The target is the type VI secretion system lipoprotein TssJ from Acetobacteraceae.

Target sequence: MRRRSLPALAASLAGPVLAPPSCASRPMPTRLALRVSASDDVNPDGAGMPKPIRVRILQLAGIAALSRASFFALDADPAKVLGTDLLASEDVLLGPGQAVTLEQEAKPGTLYLGVVGAFFAIESARWQAWAPVRPGARNAYVARLGTAAAAITKGET

Starting nanobody, numbered sequentially along the chain: QVQLVESGGGLVQAGGSLRLSCAASGFTFSNSWMAWYRQAPGKEREWVAAIFSSGSRTRYADSVKGRFTISRDNAKNTVYLQMNSLKPEDTAVYYCNVWELVSRTSIEDYWGQGTQVTVSA

Co-folded model of the target and the binder:
Amino acid sequence: MRRRSLPALAASLAGPVLAPPSCASRPMPTRLALRVSASDDVNPDGAGMPKPIRVRILQLAGIAALSRASFFALDADPAKVLGTDLLASEDVLLGPGQAVTLEQEAKPGTLYLGVVGAFFAIESARWQAWAPVRPGARNAYVARLGTAAAAITKGET
Amino acid sequence: QVQLVESGGGLVQAGGSLRLSCAASGFTFSNSWMAWYRQAPGKEREWVAAIFSSGSRTRYADSVKGRFTISRDNAKNTVYLQMNSLKPEDTAVYYCNVWELVSRTSIEDYWGQGTQVTVSA
Repeated sequence: MRRRSLPALAASLAGPVLAPPSCASRPMPTRLALRVSASDDVNPDGAGMPKPIRVRILQLAGIAALSRASFFALDADPAKVLGTDLLASEDVLLGPGQAVTLEQEAKPGTLYLGVVGAFFAIESARWQAWAPVRPGARNAYVARLGTAAAAITKGET
Repeated sequence: QVQLVESGGGLVQAGGSLRLSCAASGFTFSNSWMAWYRQAPGKEREWVAAIFSSGSRTRYADSVKGRFTISRDNAKNTVYLQMNSLKPEDTAVYYCNVWELVSRTSIEDYWGQGTQVTVSA
């Protein structure tokens, strides 16, 4: 097999190799640390019994589509409803009084974190909430699923 | 396989007491949510009481609050419903219900066959 030497071109361009790596040090990953909790009286059914709730966590480039969404259209096909605003989606189930912690790197372009609860009493529930994401930083959140309301705030527990 | 067996039903005079038991097998009892429901003839099934996995949190329907007490014994895999100051309107078949999260996205829901409670005037 042929042997090829490549040293001459690299030596001639030693100047560009010595340039400061300023751009390479700027892209910081965006980190999400989210605690999601459900109250003891979360999501009562038609008989009044607290039940598990399906929670959808959304990484979003914008909130305009989410703010205008009907729950049923969003639940059926979030990609169709949210379009280019939707960067990632994850579902978890929470039982009454249960909590989970989710830690992950956000998709590039994520500016908001959305929380959607599939409440039985959907017509009277505050079923969505969102909070801003600071790119390039660690972002910590507490999301709470109450009787018929979802909420999210920045902060550790 | 999950199995739930209710017992302790019967006939009692108004003002009396009964203690229902629900013996459970086939799952990790300490990590489940358990409830009692009841259904009177010609009526929809209604929730009565719930006890959550912590064991220290209980909830009651308004119609039984102050009269009924739910409890659990994890060592015996058993849930109890202590029913005091019984009224004729408490007459129903009482069902034990268990639900558990089997994954982050999946729930299973189990029911017993029920036990009859009859409260005579």

All structures here, and all verdicts on whether a swap raises, lowers or preserves binding, are computed rather than measured.

## Mutant 1: position 33

When introduced into the starting binder, p.Trp33Phe is predicted to impair binding. Trp33, in CDR1, lies against the target's Gly95, Pro96 and Gln98 and hydrogen-bonds to the Pro96 backbone. The mutant cannot be placed reliably on the target. Phenylalanine is smaller and lacks the indole NH, so it probably gives up both surface and the hydrogen bond.

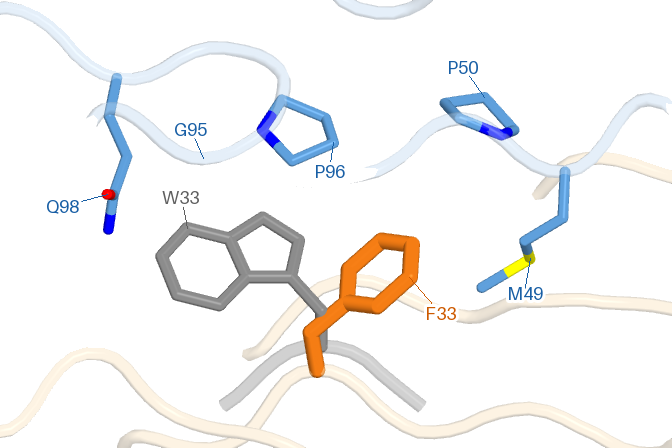
The p.Trp33Phe swap near target Gly95, Pro96 and Gln98, with the old side chain gray, the new one orange and target residues blue. Here and below, any dashes link polar atoms that lie close in one sampled model; the text follows the consensus of the predictions, so the two can differ.

## Mutant 2: positions 52, 57, 101 and 107

With p.Phe52Met, p.Arg57Ile, p.Leu101Phe and p.Ile107Leu, the modelled interaction loses strength against the incumbent, still the starting design. In CDR2, Phe52 touches target Asp40 and Pro96, and Arg57 forms a salt bridge with Asp40. In CDR3, Leu101 and Ile107 both meet target Leu93. No dependable binding mode emerges, and the swaps cannot be judged separately.

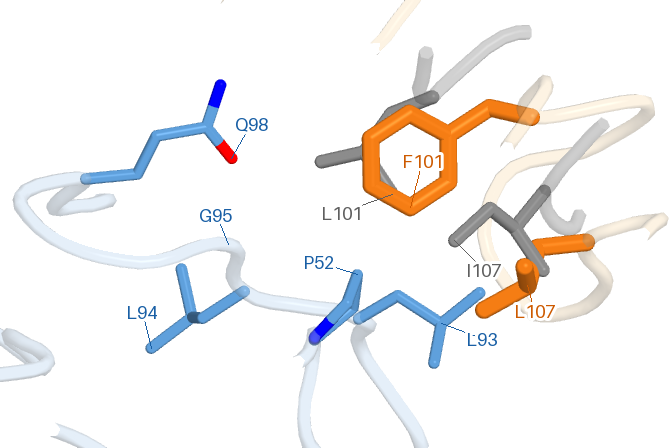
The p.Leu101Phe and p.Ile107Leu swaps near target Pro52 and Leu93.

## Mutant 3: position 101

For p.Leu101Ile, the computed outcome is about flat for binding, and the incumbent stays. Either side chain rests against target Leu93, which suggests that this hydrophobic contact tolerates a change in branching. Elsewhere, binder Arg59 picks up target Pro50, while binder Trp33 lets go of Gly95.

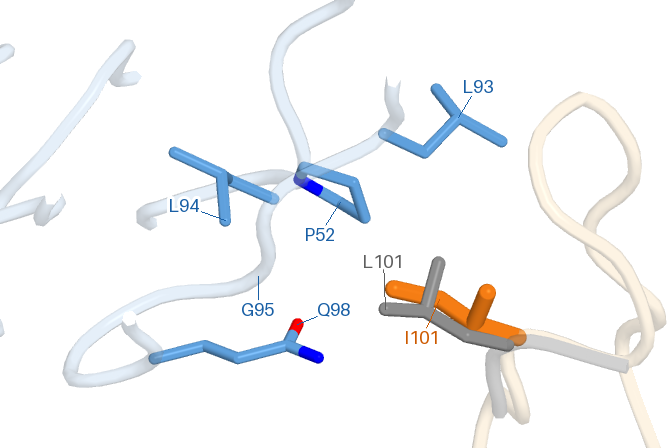
The p.Leu101Ile swap near target Pro52, Leu93 and Gly95.

## Mutant 4: position 107

The p.Ile107Tyr swap leaves the nanobody a stronger predicted binder, and this mutant becomes the incumbent. Tyrosine keeps isoleucine's contacts with target Pro52 and Leu93, and its broad ring plausibly covers them better.

The rest of the binder adjusts too. Framework Tyr37 reaches target Ala47, framework Trp47 makes a backbone-to-backbone hydrogen bond with that same alanine, and CDR3 Asp109 gains a salt bridge to target Lys51. Binder Trp33 loses touch with Gly95.

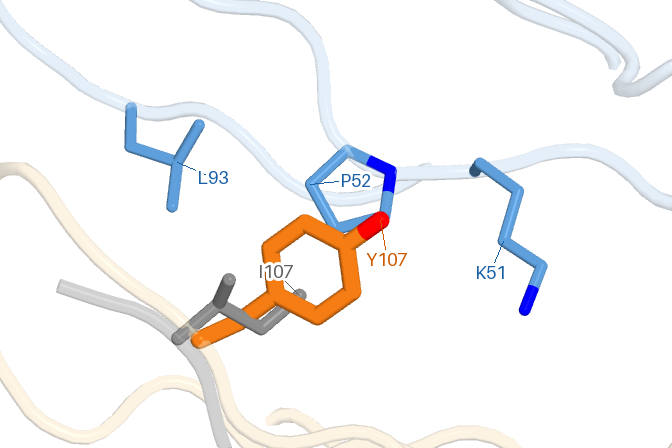
The p.Ile107Tyr swap near target Lys51, Pro52 and Leu93.

## Mutant 5: positions 59, 106, 107 and 109

Carrying p.Arg59Phe, p.Ser106Ile, p.Tyr107Phe and p.Asp109Phe, the binder is expected to associate far less readily than the incumbent. Its position on the target becomes uncertain. Ser106 only grazes target Leu93, and position 107 stays aromatic. The likelier cost is replacing the charged partners in the salt bridges from CDR2 Arg59 to target Asp40 and from Asp109 to target Lys51, though neither swap is isolated here.

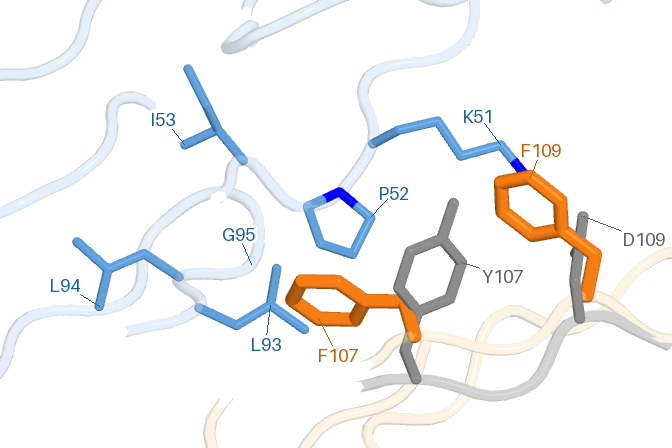
The p.Tyr107Phe and p.Asp109Phe swaps, laid onto the earlier design's pose, near target Lys51, Pro52 and Leu93.

## Mutant 6: positions 50, 59, 101 and 109

Introduced together, p.Ala50Glu, p.Arg59Gln, p.Leu101Phe and p.Asp109Pro severely impair predicted binding. The mutant finds no convincing fit. It puts a charge where CDR2 Ala50 touches the target's hydrophobic Met49, enlarges the side chain facing target Pro52 and Leu93, and removes the charges paired with target Asp40 and Lys51. Any of these could contribute.

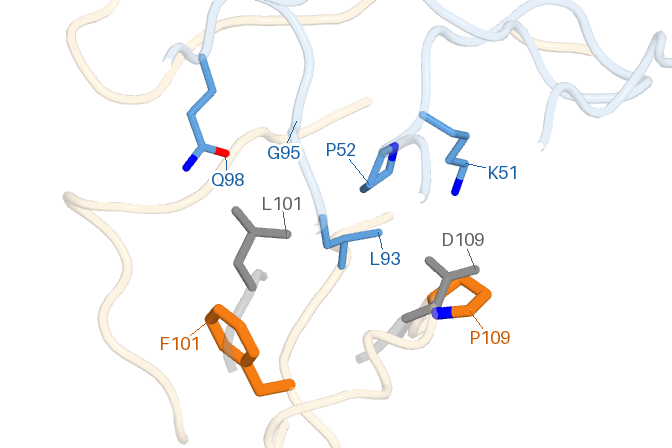
The p.Leu101Phe and p.Asp109Pro swaps, laid onto the earlier design's pose, near target Lys51, Pro52 and Leu93.

## Mutant 7: position 59

The modelled interaction of the p.Arg59Tyr mutant is much weaker than the incumbent's. Arg59 lies against target Asp40 and pairs with its carboxylate, whereas the tyrosine version has no trustworthy placement. A neutral, rigid ring appears to be a poor substitute for a long, positively charged side chain beside this acidic loop.

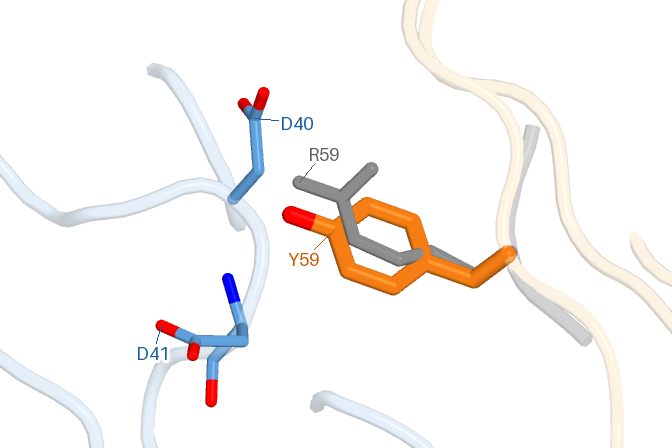
The p.Arg59Tyr swap near target Asp40 and Asp41.

## Mutant 8: position 57

For p.Arg57Thr, the computed outcome is strongly negative for binding. Like its neighbor Arg59, binder Arg57 forms a salt bridge with target Asp40. Threonine has neither the charge nor the reach, and the complex is no longer well defined. Arg59 apparently cannot make up for the loss.

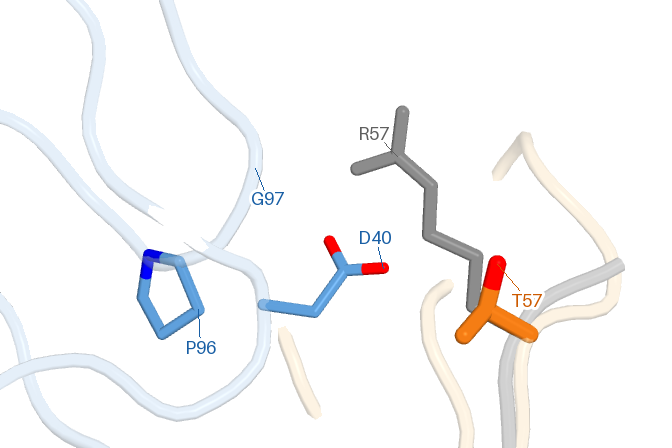
The p.Arg57Thr swap, laid onto the earlier design's pose, near target Asp40, Pro96 and Gly97.

## Mutant 9: position 57 again

The p.Arg57Leu swap leaves the nanobody a weaker predicted binder than the incumbent, though the drop is smaller than with threonine. Again the binding mode is unresolved. Leucine mimics part of arginine's aliphatic stem but cannot pair with target Asp40, so the missing charge is the simplest explanation for both results.

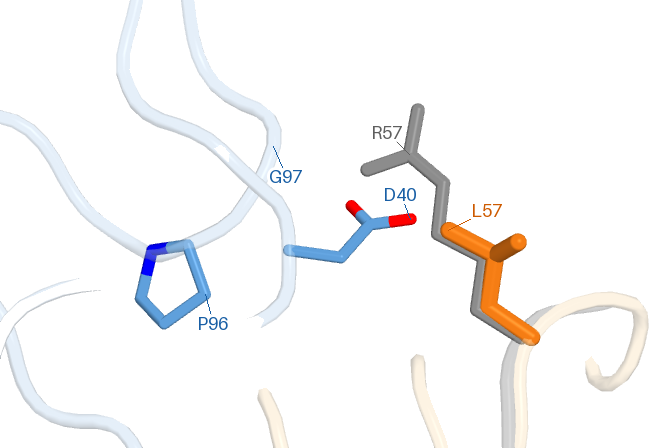
The p.Arg57Leu swap, laid onto the earlier design's pose, near target Asp40, Pro96 and Gly97.

## Mutant 10: positions 35, 57, 59 and 109

With p.Ala35Ser, p.Arg57Thr, p.Arg59Val and p.Asp109Thr, the binder is expected to associate much less readily than the incumbent, and it has no reliable placement. CDR1 Ala35, which touches target Met49, turns polar, and the charges facing target Asp40 and Lys51 disappear. Since p.Arg57Thr alone causes a large predicted loss, this result says little about the other swaps.

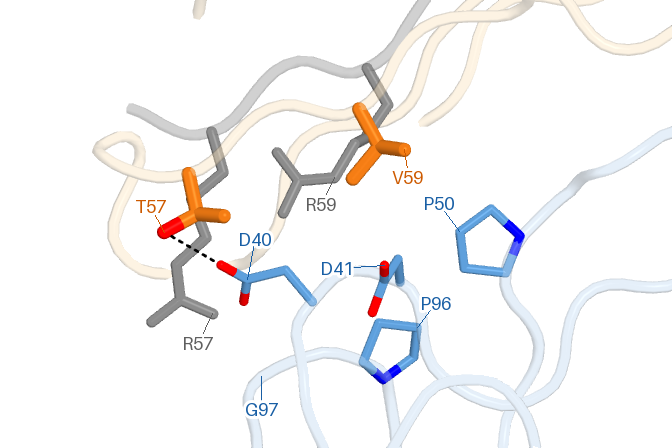
The p.Arg57Thr and p.Arg59Val swaps near target Asp40, Asp41 and Pro96.

## Mutant 11: position 97

When introduced into the incumbent, p.Asn97Phe impairs predicted binding. Asn97, at the base of CDR3, only brushes target Lys51, while phenylalanine presses against both Lys51 and Met49. Binder Arg57 also gains target Gly97. However, binder Trp99 loses target Pro96, and binder Arg104 loses its backbone hydrogen bond to the target's strand at Leu93. The added bulk seems to buy local contact at the expense of CDR3's overall fit.

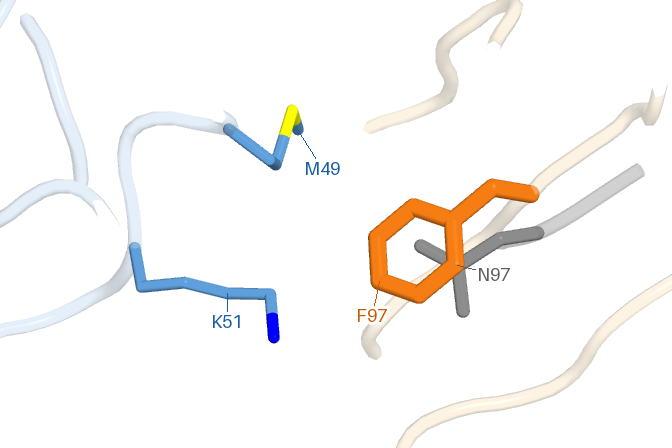
The p.Asn97Phe swap near target Met49 and Lys51.

## Mutant 12: positions 57, 59, 97 and 104

The modelled interaction of the mutant with p.Arg57Tyr, p.Arg59Lys, p.Asn97Arg and p.Arg104Tyr falls far below the incumbent's. No credible arrangement is found. Of the positions facing target Asp40, only 59 stays positive, and the new Arg97 could repel target Lys51. Binder Arg104 bonds to target Leu93 through its backbone, which tyrosine could in principle preserve. The individual effects remain unknown.

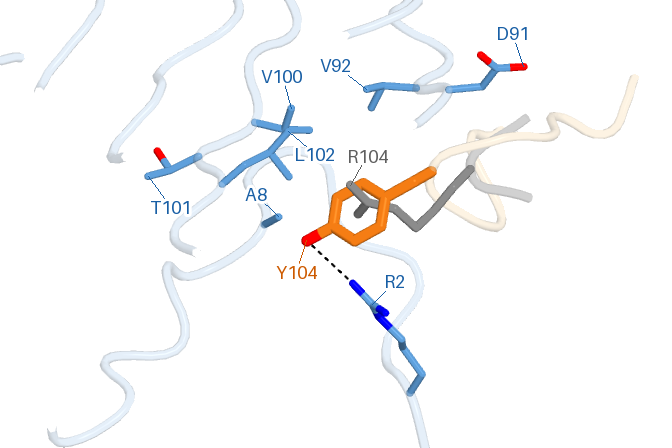
The p.Arg104Tyr swap near target Asp91 and Val92.

## Mutant 13: position 109

For p.Asp109Glu, the computed outcome is negative for binding. Glutamate keeps the salt bridge to target Lys51, and binder Arg104 gains contact with target Val92, but the backbone hydrogen bond between binder Trp47 and target Ala47 is lost. In this background, the longer side chain may shift the binder slightly as it holds on to the lysine.

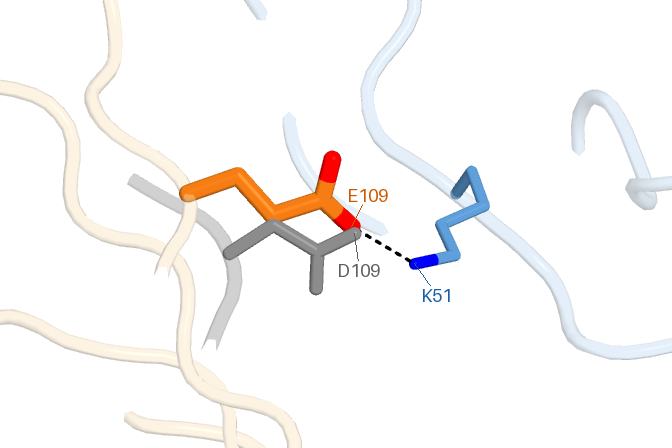
The p.Asp109Glu swap beside target Lys51.

## Mutant 14: position 35

The p.Ala35Met swap leaves the nanobody a far weaker predicted binder. Ala35 contacts target Met49 with just a methyl group, and with methionine there the complex cannot be modelled with confidence. The longer side chain probably fills space that the target's own methionine needs.

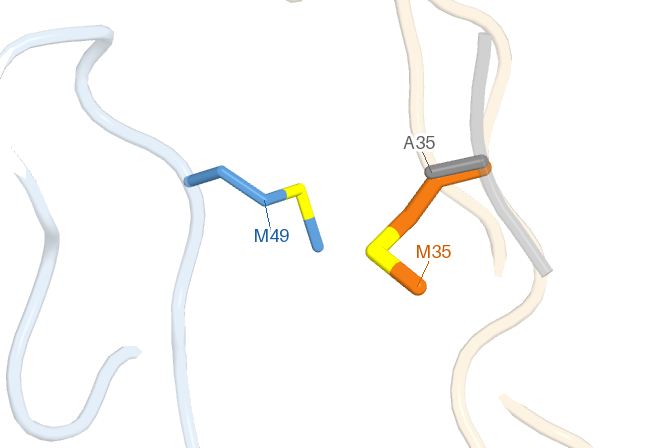
The p.Ala35Met swap beside target Met49.

## Mutant 15: position 99

Carrying p.Trp99Phe, the binder is expected to associate far more readily than the incumbent, and it takes over that role. In CDR3, phenylalanine retains tryptophan's contacts with target Lys51, Pro52 and Pro96 and adds Met49. Binder Trp33 also regains target Gly95, Gln98 and the hydrogen bond to the Pro96 backbone. The smaller ring likely lets the surfaces settle closer together, so the swap that costs predicted binding at position 33 pays off here.

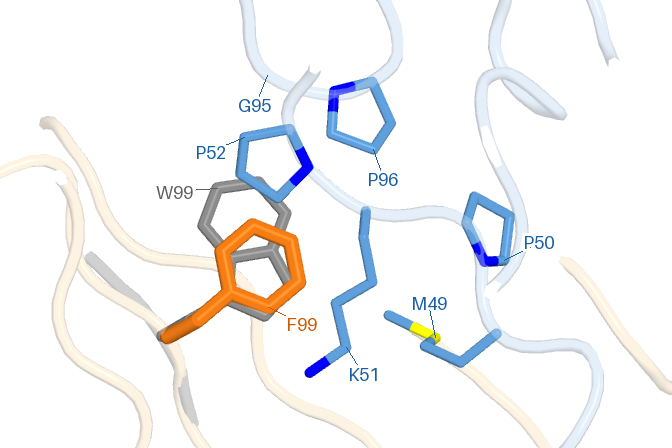
The p.Trp99Phe swap near target Met49, Lys51, Pro52 and Pro96.

## Mutant 16: positions 32, 54, 105 and 109

Introduced together, p.Ser32Ala, p.Ser54Asp, p.Thr105Leu and p.Asp109Glu improve predicted binding, and all four carry forward in the new incumbent. Positions 32 in CDR1 and 54 in CDR2 make no lasting target contact before or after. CDR3 Leu105 touches target Asp91 as threonine does, Glu109 keeps the bridge to target Lys51, and binder Trp47 loses target Pro50.

These contacts do not explain the gain, and no single swap can be credited. On its own in an earlier background, p.Asp109Glu is unfavorable, so its effect may depend on context or be outweighed here.

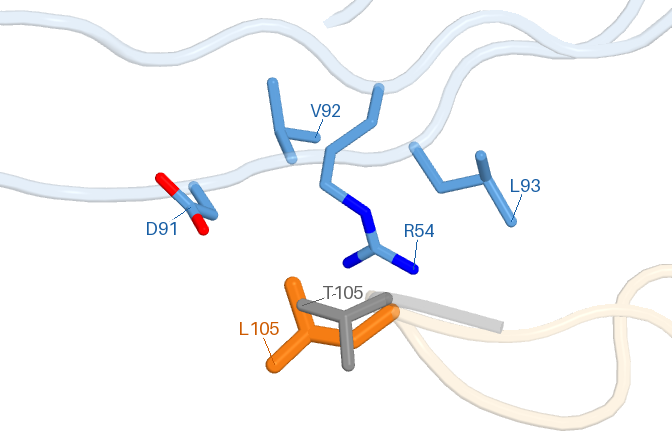
The p.Thr105Leu swap near target Arg54, Asp91 and Leu93.

## Mutant 17: positions 53, 100, 105 and 106

With p.Ser53Pro, p.Glu100Gln, p.Leu105Thr and p.Ser106Thr, the modelled interaction keeps roughly the strength of the incumbent, which stays. Binder positions 53 and 100 have no persistent target contact, 105 still meets target Asp91, and 106 still only skims target Leu93. These peripheral sites seem tolerant, and leucine does not appear essential at 105.

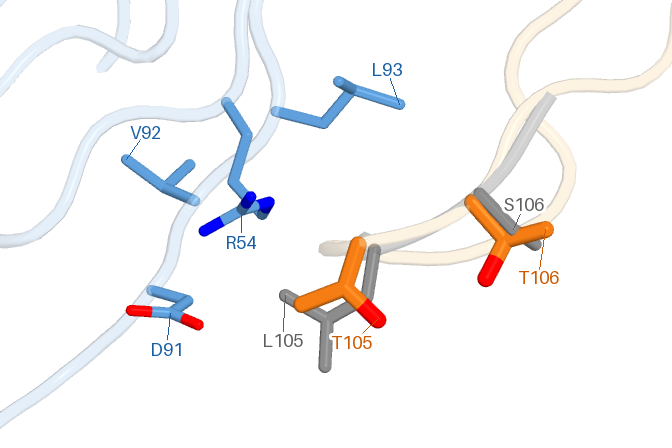
The p.Leu105Thr and p.Ser106Thr swaps near target Asp91, Val92 and Leu93.

## Mutant 18: positions 35, 52, 99 and 105

For p.Ala35Ser, p.Phe52Tyr, p.Phe99Ile and p.Leu105Thr together, the computed outcome is negative for binding. Ser35 still touches target Met49, Thr105 still touches Asp91, and Tyr52 adds a hydrogen bond to the target's Asp40 backbone. Ile99, however, keeps only target Lys51 and Pro52, giving up Met49 and Pro96. Binder Asn97 also loses the hydrogen bond it makes to Lys51 in the incumbent. Losing the ring at 99 is a plausible cause, though it is not tested alone.

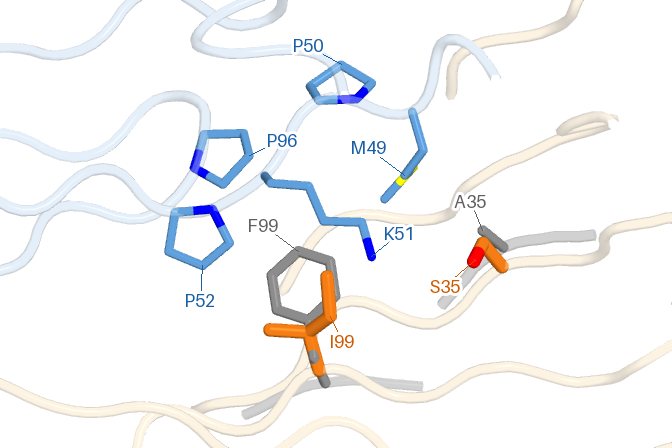
The p.Phe99Ile and p.Ala35Ser swaps near target Met49, Lys51, Pro52 and Pro96.

## The resulting design

The best design overall is mutant 16, which carries p.Ser32Ala, p.Ser54Asp, p.Trp99Phe, p.Thr105Leu, p.Ile107Tyr and p.Asp109Glu. It is predicted to bind far better than the starting nanobody, with a confidently modelled interface.

Final sequence: QVQLVESGGGLVQAGGSLRLSCAASGFTFSNAWMAWYRQAPGKEREWVAAIFSDGSRTRYADSVKGRFTISRDNAKNTVYLQMNSLKPEDTAVYYCNVFELVSRLSYEEYWGQGTQVTVSA

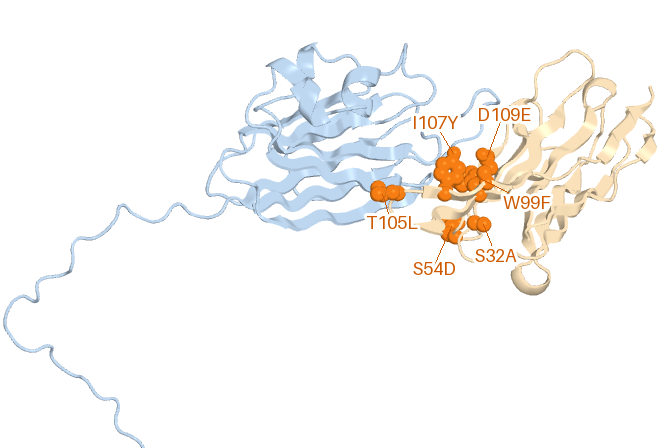
The whole final complex, with the target pale blue, the binder pale orange and side chains that differ from the start as orange spheres.

## What TssJ wants from a binder

The predictions favor well-fitted hydrophobic side chains around the target's Met49, Pro52, Leu93 and Pro96. Phenylalanine at binder position 99 spans Met49 to Pro96, while Tyr107 and a branched aliphatic residue at 101 cover Leu93. Trp33 supplies a broad ring and a hydrogen bond at Pro96, with Phe52 alongside. Framework Tyr37 and Trp47 hold the target loop from Asp45 to Met49, where small binder residues at 35 and 50 leave room for the methionine.

The favored polar partners are arginines at 57 and 59 facing target Asp40, and an acidic residue at 109 with Asn97 facing target Lys51. The backbone hydrogen bonds from binder Trp47 to target Ala47 and from binder Arg104 to target Leu93 are worth preserving, since each disappears in a mutant with weaker predicted binding.

The predictions argue against neutralizing either arginine, shrinking Trp33, or adding bulk at 35, 97 or 99. Binder positions 53, 100, 105 and 106 appear to offer the most freedom.